# Mutations at the interface of a nanobody with HICA protein

The target is HICA protein.

Target sequence: MTVFKSRKVVSSLKRKGFVEEPRDHMTYTLCDEDGKLTTIWTKVSHNGQDINKYLIKQMSNQTRLSKEDFEDLINCPLSKEMYYKKLRDKGLL

Starting nanobody sequence: QVQLVESGGGSAQPGGSLRLSCAVSGSIDNAYFIGWFRQAPGKQRELVARIFVSSGSTNYADSVKGRFTISRDNGWNTVYLQSNSLKPEDSAVYYCNVARQDPETGTNYFYWGQGTQVTVSS

Modelled complex:
């Protein structure tokens, strides 16, 4: 089962259009193609814990992706442009 | 179970001000943030300002920084948006919202008010 290092997830989210906001948790909100913050957001704990299968499922739901597509978002096969297209196809952008 | 009712919208001239209010009734348990989004015709809703419930920290869209101020009363019964130096680009329906996260599944969901129209003449 896939486990991600927190730093990899954070780095990938920022490359794929999410804007970081440090609060109680690190909050990541998706920015659209016009630079506007959307309703799509996820969070990562400050403690640097690994992102296990449970958290992967939660984050995939929060980013509106299947688990497999979320893993591809983090591992890079799913580009920012492909992610935006999936969201537009779902009517979320 | 939360209900949100916006008020204070209306017409303004460029450079003017409006104070938006959101009456919040019901429980805000598990609320992550409470804030304001806006939607212009043909556009998606965009964040304007929000307050993170746990920390009290605020977050603003770049387009409104320095012009808009979000605030709330101590009991979270009312959330305000003081909207100064208004521009025609600020014209939109403004929605109060509560963002919650299910503590067991992590599912994000939003509750919305009915919206209040802000129109800034060009």
């Amino acid at each position: 089962m896939t486990v991600f290092k927190s730093r990899k997830v954070v780095s990938s989210l920022k490359r794929k259009g999410f804007v970081e906001e440090p609060r109680d948790h690190m909050t990541y909100t998706l920015c659209d193609e016009d630079g506007k913050l959307t309703t799509i957001w996820t969070k990562v704990s400050h403690n640097g814990q690994d992102i296990n299968k449970y958290l992967i499922k939660q984050m995939s739901n929060q980013t509106r992706l299947s688990k497999e597509d979320f893993e591809d978002l983090i591992n890079c096969p799913l580009s920012k442009e492909m992610y935006y297209k999936k969201l537009r196809d779902k009517g979320l952008l | 179970q939360v209900q949100l009712v916006e008020s204070g919208g209306g017409s303004a001239q460029p450079g003017g001000s409006l104070r938006l209010s959101c009456a919040v009734s019901g429980s805000i348990d598990n609320a992550y943030f409470i804030g304001w989004f806006r939607q212009a015709p043909g556009k998606q809703r965009e964040l304007v300002a929000r307050i993170f419930v746990s920390s009290g920290s605020t977050n603003y869209a770049d387009s409104v920084k320095g012009r808009f101020t979000i605030s709330r009363d101590n009991g979270w019964n009312t959330v305000y948006l003081q909207s100064n130096s208004l521009k025609p680009e600020d014209s939109a329906v403004y929605y109060c919202n509560v963002a919650r996260q299910d503590p067991e599944t992590g599912t994000n969901y939003f509750y919305w008010g009915q919206g209040t129209q802000v129109t800034v003449s060009s």

Every structure and binding outcome described here is a computed prediction, and none has been measured.

## CDR1 and CDR2 against the target's Arg23 and Trp41

The first trial makes F52R+S57G in the starting design, which serves as the initial running best (residues are numbered sequentially along each chain, without an antibody scheme). The binder's Phe52 and Ser57, both in CDR2, rest against the target's Arg23. With F52R+S57G in place, the binder is predicted to underperform the running best by a wide margin. No reliable pose emerges. An arginine may be repelled by Arg23, and glycine may loosen the loop.

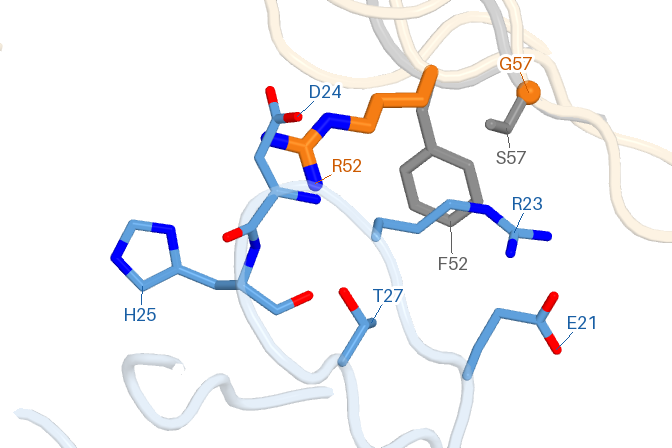
F52R+S57G, laid onto the earlier pose, near the target's Glu21, Arg23, Asp24, His25 and Thr27, with old side chains gray, new ones orange and target residues blue. The close-ups each come from a single predicted structure, whose polar contacts are dashed; only those that persist from model to model count as bonds in the text.

Trial 2 is Y32Q+N108H+F110D. The binder's Tyr32, in CDR1, hydrogen-bonds to the target's Thr27 and lies against Thr27, Trp41 and Lys43. In CDR3, Asn108 bonds to the backbone of the target's Trp41 and contacts Trp41 and Gln62, while Phe110 covers Thr39 and Trp41. The variant's predicted grip is far looser than before. Its placement is uncertain, and since all the replaced residues touch Trp41, any of them could be responsible.

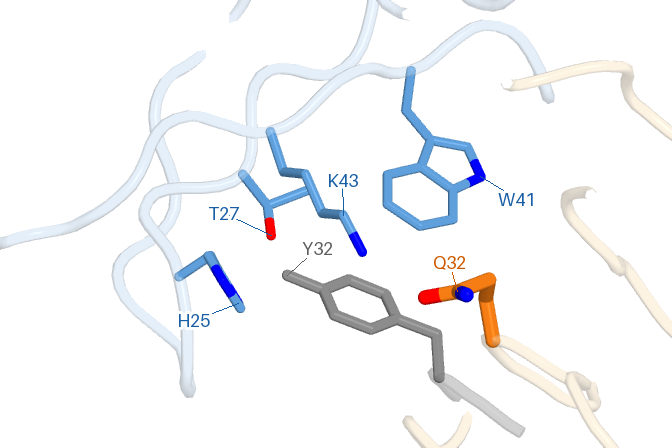
Y32Q near the target's His25, Thr27, Trp41 and Lys43.

Trial 3, Y32W+S54N+G106A, changes the binder's Tyr32 along with Ser54 in CDR2, which hydrogen-bonds to the target's Asp24, and Gly106 in CDR3, whose backbone bonds to the target's Gln62. Predicted binding falls steeply against the running best, and the model cannot settle on a pose. Each replacement is larger than the original, so crowding is a possible cause.

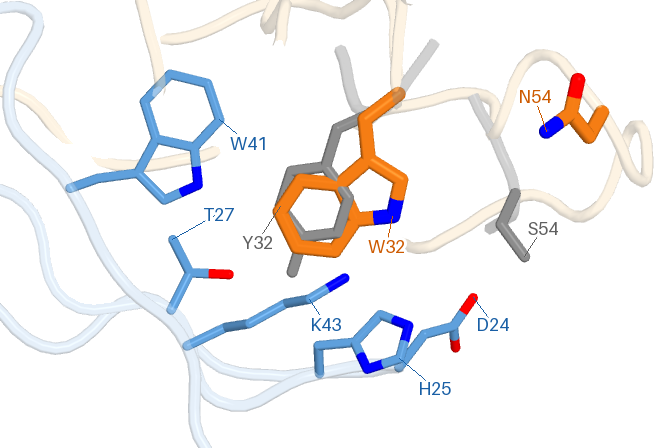
Y32W+S54N near the target's Asp24, His25, Thr27, Trp41 and Lys43.

Trial 4 is F33Y+R50Y. The binder's Phe33, in CDR1, lies on the target's Trp41, and Arg50, in CDR2, hydrogen-bonds to the target's Thr29. With both tyrosines in place, the binder appears in the prediction to fall far short of the running best. There is no dependable complex to inspect. A stiff ring may be unable to reproduce arginine's bond, or the added hydroxyl at 33 may lack room.

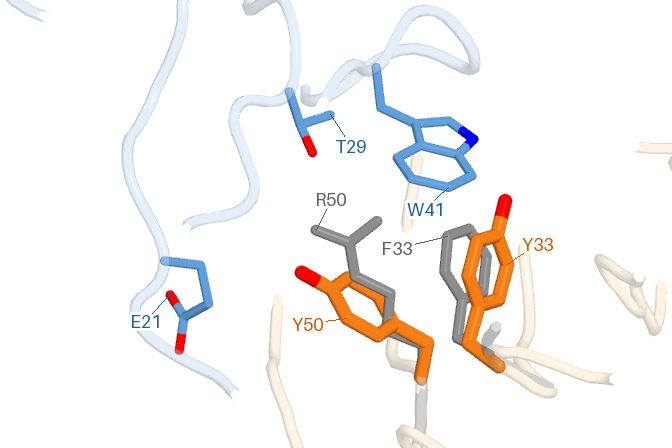
F33Y+R50Y, laid onto the earlier pose, near the target's Glu21, Thr29 and Trp41.

Trial 5, Y32M+F52W+S54H, replaces the binder residues that meet the target's Thr27, Trp41 and Lys43 (Tyr32), Arg23 (Phe52) and Asp24 (Ser54). The modelled grip is looser than before, and the pose is unresolved. Methionine lacks tyrosine's hydrogen-bonding hydroxyl, and the larger CDR2 side chains may fit the target's loop poorly.

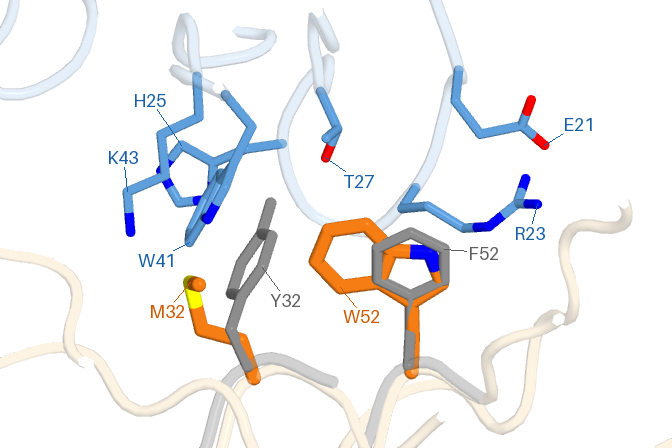
Y32M+F52W, laid onto the earlier pose, near the target's Glu21, Arg23, His25, Thr27, Trp41 and Lys43.

Trial 6, Y32Q+F110D, removes the binder's aromatic rings at 32 and 110, both of which touch the target's Trp41. Predicted binding rises, and this variant becomes the running best. Gln32 hydrogen-bonds to the target's Thr27 and Lys43 while still contacting Trp41. Asp110 only grazes Thr39, and the binder's Ser54 loses its bond to Asp24. The glutamine amide, both donor and acceptor, plausibly suits these polar neighbours, although neither mutation is tested alone. Trial 2 differs only by N108H, which identifies that histidine as the source of its predicted loss.

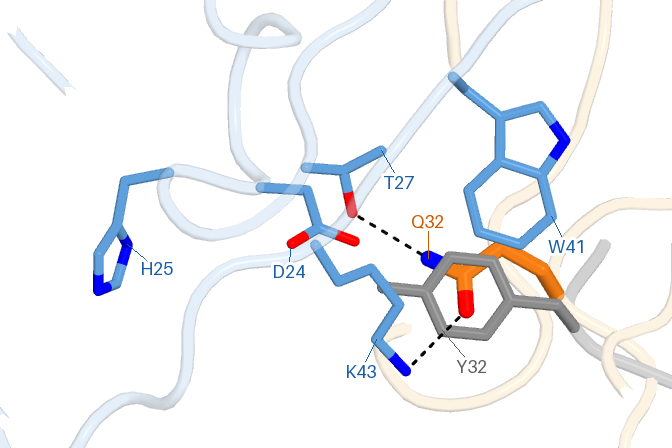
Y32Q near the target's Asp24, His25, Thr27, Trp41 and Lys43.

## The surface around the target's Glu21

Trial 7 makes R50K+S57Y+N59H in CDR2. In the running best, the binder's Arg50 forms a salt bridge with the target's Glu21 as well as bonding to Thr29. Ser57 brushes Arg23, and Asn59 bonds to Glu21 and contacts Pro22. With these mutations in place, the binder is expected to underperform the running best. Lys50 keeps the salt bridge but loses Thr29, Tyr57 leans on Arg23, and His59 bonds to Glu21 while contacting it and Leu37. Charge alone may be insufficient at 50, where arginine's broad guanidinium group can serve both partners.

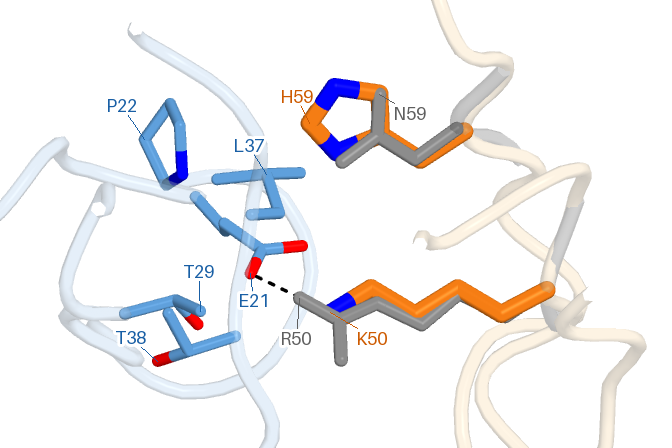
R50K+N59H near the target's Glu21, Pro22, Thr29, Leu37 and Thr38.

Trial 8 is F33M+R50L. The binder's Phe33 now lies against the target's Thr27 and Trp41, and Arg50 links Glu21 and Thr29. The computed grip is much looser than before, with no trustworthy pose. Leucine can supply neither of arginine's polar interactions, and methionine gives up a flat ring beside the target's tryptophan.

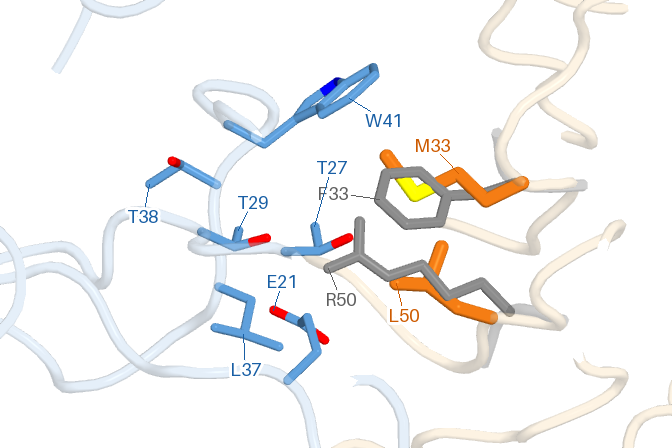
F33M+R50L, laid onto the earlier pose, near the target's Glu21, Thr27, Thr29, Leu37, Thr38 and Trp41.

Trial 9, F33H+N59L, changes the same binder phenylalanine together with Asn59, the neighbour of the target's Glu21 and Pro22. Predicted binding drops sharply, and the binder cannot be placed with confidence. Histidine may be too polar for the Trp41 contact, while leucine cannot hydrogen-bond to Glu21.

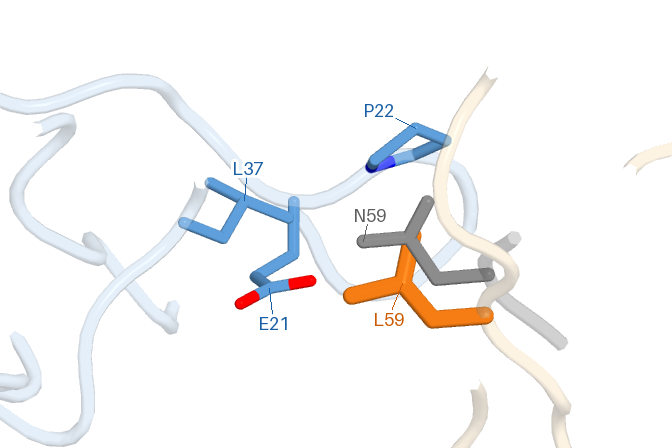
N59L near the target's Glu21, Pro22 and Leu37.

Trial 10 is F52W+G106M. The binder's Phe52 now sits among the target's Glu21, Asp24 and Thr27, and Gly106 bonds through its backbone to Gln62. With F52W+G106M in place, the modelled binder underperforms the running best. Trp52 contacts Arg23, Thr27 and Trp41, and Met106 keeps the backbone bond and reaches Gln58. Elsewhere, the binder loses the hydrogen bonds from Gln32 to Thr27 and from Asn59 to Glu21, along with Gln101's contact with Trp41. The added bulk seems to gain contacts at its neighbours' expense.

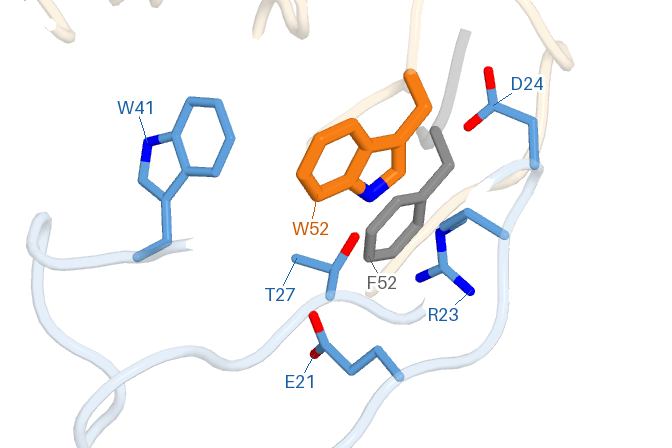
F52W near the target's Glu21, Arg23, Asp24, Thr27 and Trp41.

Trial 11, R50Y+N59Y+Q101F, replaces the binder's Arg50 and Asn59, both partners of the target's Glu21, and Gln101 in CDR3, which rests on Trp41. The predicted grip is far looser than before, and no credible pose is found. Losing the salt bridge is one likely cost, and the new rings may also be hard to accommodate.

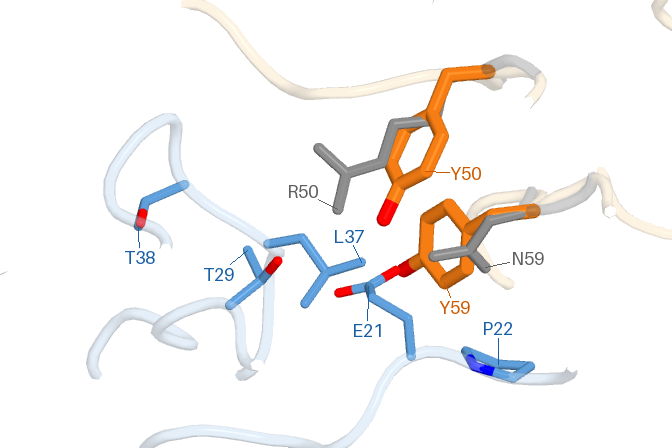
R50Y+N59Y, laid onto the earlier pose, near the target's Glu21, Pro22, Thr29, Leu37 and Thr38.

## CDR3 beside the target's Trp41 and Gln62

Trial 12 is F33L+S57R+G106Y. The binder's Phe33 contacts the target's Thr27 and Trp41, Ser57 skims Arg23, and the backbone of Gly106 bonds to Gln62. Computed binding is down heavily against the running best. Without a reliable pose, the cause could be the lost ring at 33, a positive charge near Arg23, or bulk at 106.

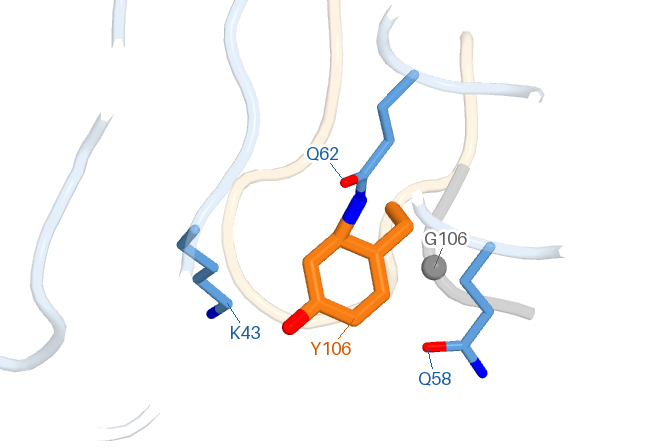
G106Y near the target's Lys43, Gln58 and Gln62.

Trial 13 makes N108H+D110Q in CDR3. The binder's Asn108 rests on the target's Trp41 and bonds to its backbone, whereas Asp110 has only a glancing contact with Thr39. With this pair in place, the binder is predicted to trail the running best by far, and its pose is again uncertain. Given trials 2 and 6, histidine is the likelier cause, perhaps because its ring cannot reproduce the compact amide's backbone bond.

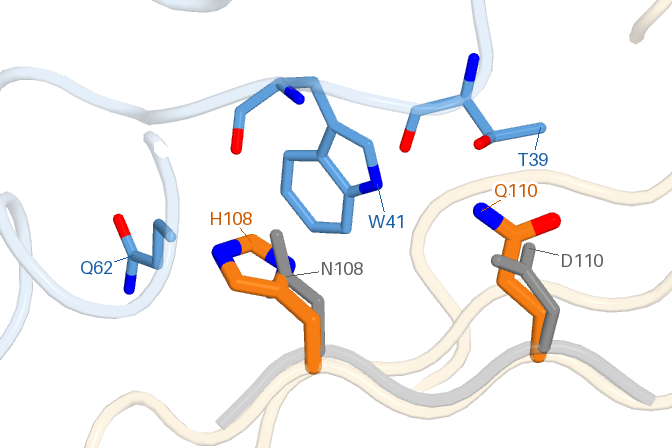
N108H+D110Q, laid onto the earlier pose, near the target's Thr39, Trp41 and Gln62.

Trial 14, R50N+G106D, alters the binder's Arg50, which holds the target's Glu21 and Thr29, and Gly106, which bonds to Gln62. The expected grip is much looser than before, with no settled pose. Asparagine is neutral and probably too short to stand in for arginine, and aspartate may constrain a loop that benefits from glycine's flexibility.

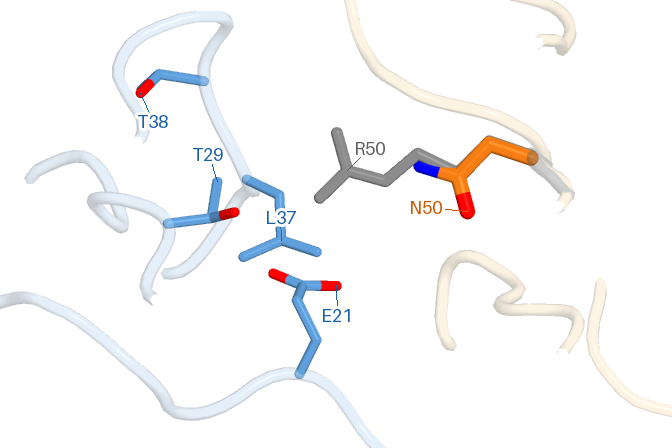
R50N, laid onto the earlier pose, near the target's Glu21, Thr29, Leu37 and Thr38.

## The binder's position 32 and the target's Arg23–Asp24 loop

Trial 15 is Q32Y+S57D+D110N. The binder's Gln32 bonds to the target's Thr27 and Lys43 and contacts Trp41, while Ser57 and Asp110 lie only lightly against Arg23 and Thr39, respectively. Predicted binding is about level with the running best, which is retained. Tyr32 bonds to Thr27 and contacts Trp41 and Lys43, Asp57 forms a salt bridge with Arg23, and Asn110 grazes Thr39 and Arg64. The binder's Ser54 also regains its bond to Asp24. These new interactions bring no net gain, possibly because exposed polar contacts compete with water.

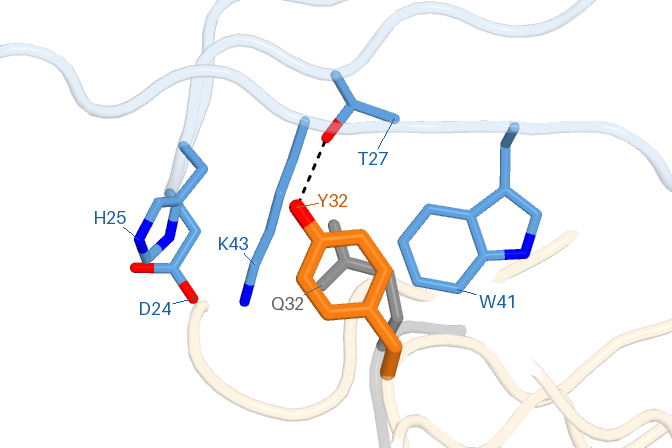
Q32Y near the target's Asp24, His25, Thr27, Trp41 and Lys43.

Trial 16, Q32Y+T58N, pairs the same replacement of the binder's Gln32 with a mutation of Thr58, a CDR2 residue that has no persistent target contact. With Q32Y+T58N in place, the binder is predicted to outbind the running best, and takes its place. Tyr32 bonds to the target's Thr27 and lies against Thr27, Trp41 and Lys43, while Asn58 just reaches Arg23. The contacts do not clearly explain the gain, but both tyrosine and glutamine seem workable at 32.

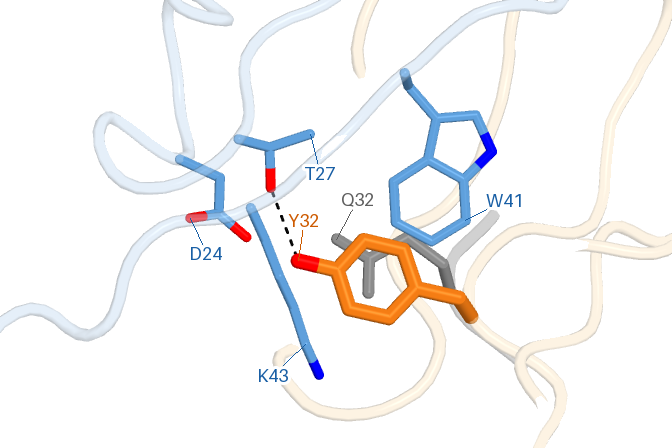
Q32Y near the target's Asp24, Thr27, Trp41 and Lys43.

Trial 17 is Y32Q+F52N+R100L. The binder's Tyr32 holds the contacts just described, Phe52 sits against the target's Glu21, Asp24 and Thr27, and Arg100 in CDR3 has no lasting partner. The modelled grip is tighter than before, and the variant becomes the running best. The binder's Gln32, Asn52 and Ser54 now all hydrogen-bond to Asp24. Gln32 also bonds to Lys43 and contacts Trp41, which Leu100 brushes. The binder's Phe33 gains contact with Glu21, and Ser55 with Arg23. In exchange, Asn59 leaves Pro22, and in the framework Glu46 loses its packing against Lys36 and Leu47 its backbone bond to Leu37. Surrounding the target's aspartate with hydrogen-bond donors is a plausible reason for the gain, though no single mutation can be credited.

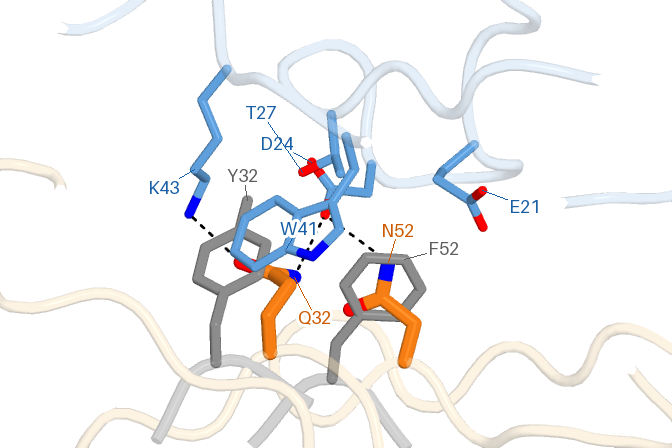
Y32Q+F52N near the target's Glu21, Asp24, Thr27, Trp41 and Lys43.

Trial 18, Q32L+S54M, replaces the binder's Gln32 and Ser54. Both bond to the target's Asp24, and Gln32 also engages Lys43 and Trp41. Predicted binding is far below that of the running best, and no dependable pose results. Neither hydrophobic side chain can donate a hydrogen bond, which probably leaves Asp24 poorly satisfied.

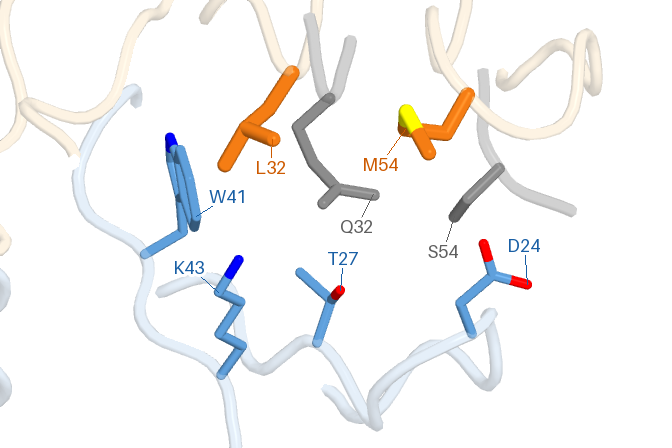
Q32L+S54M near the target's Asp24, Thr27, Trp41 and Lys43.

Trial 19 is S55W+Q101S. The binder's Ser55, in CDR2, rests on the target's Arg23, and Gln101 on Trp41. With S55W+Q101S in place, the binder is predicted to underperform the running best severely. Trp55 lies against Asp24 and bonds to it, but Ser54 loses its own bond there, and Ser101 scarcely reaches Trp41. The large ring may disturb the arrangement around Asp24, while the shorter serine leaves Trp41 less covered.

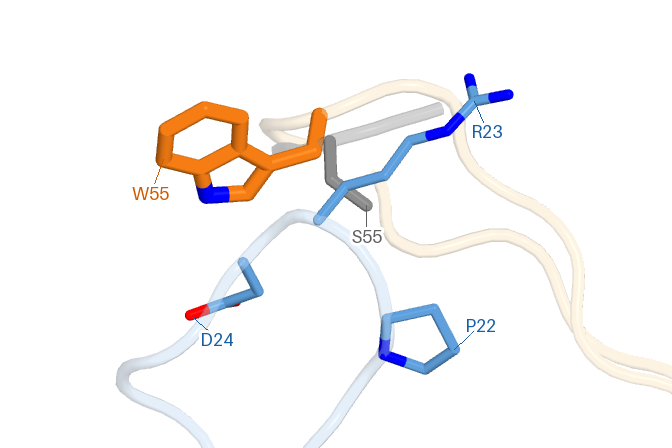
S55W near the target's Pro22, Arg23 and Asp24.

## The complete interface

The best design overall comes from trial 17 and carries Y32Q+F52N+T58N+R100L+F110D relative to the start. It is predicted to bind far better than the starting nanobody, and its interface is modelled with confidence.

Final nanobody sequence: QVQLVESGGGSAQPGGSLRLSCAVSGSIDNAQFIGWFRQAPGKQRELVARINVSSGSNNYADSVKGRFTISRDNGWNTVYLQSNSLKPEDSAVYYCNVALQDPETGTNYDYWGQGTQVTVSS

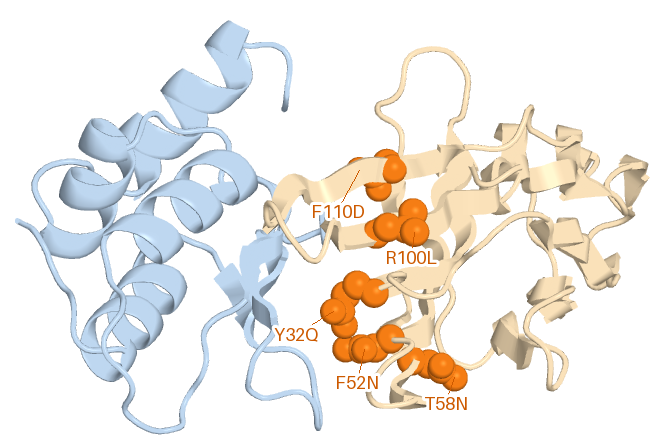
The final complex, with the target pale blue, the binder pale orange and side chains that differ from the start shown as orange spheres.

The predictions favor a binder that covers the target's Trp41 and offers polar partners to the acidic residues nearby. In the final model, Trp41 is enclosed by the binder's Gln32, Phe33, Ala99, Gln101 and Asn108. The target's Asp24 accepts hydrogen bonds from Gln32, Asn52 and Ser54, while Arg50 spans Glu21 and Thr29. The binder's Gly106 bonds through its backbone to Gln62. The framework completes the interface, with Phe37 and Trp112 on the target's Thr39, Leu47 on Leu37, and Glu46 in a salt bridge with Lys36.

On the binder, the favored side chains are therefore glutamine or tyrosine at 32, phenylalanine at 33, arginine at 50, small polar residues at 52, 54 and 55, glycine at 106, and amides at 59, 101 and 108. Position 110 does not appear to need an aromatic ring. The clearest thing to avoid is histidine at 108, the only mutation isolated by a direct comparison. With less certainty, because the mutations come in combination, the predictions also disfavor replacing Phe33 or Arg50, placing hydrophobic residues against the target's Asp24, and adding bulk at the binder's positions 52, 54, 55 and 106.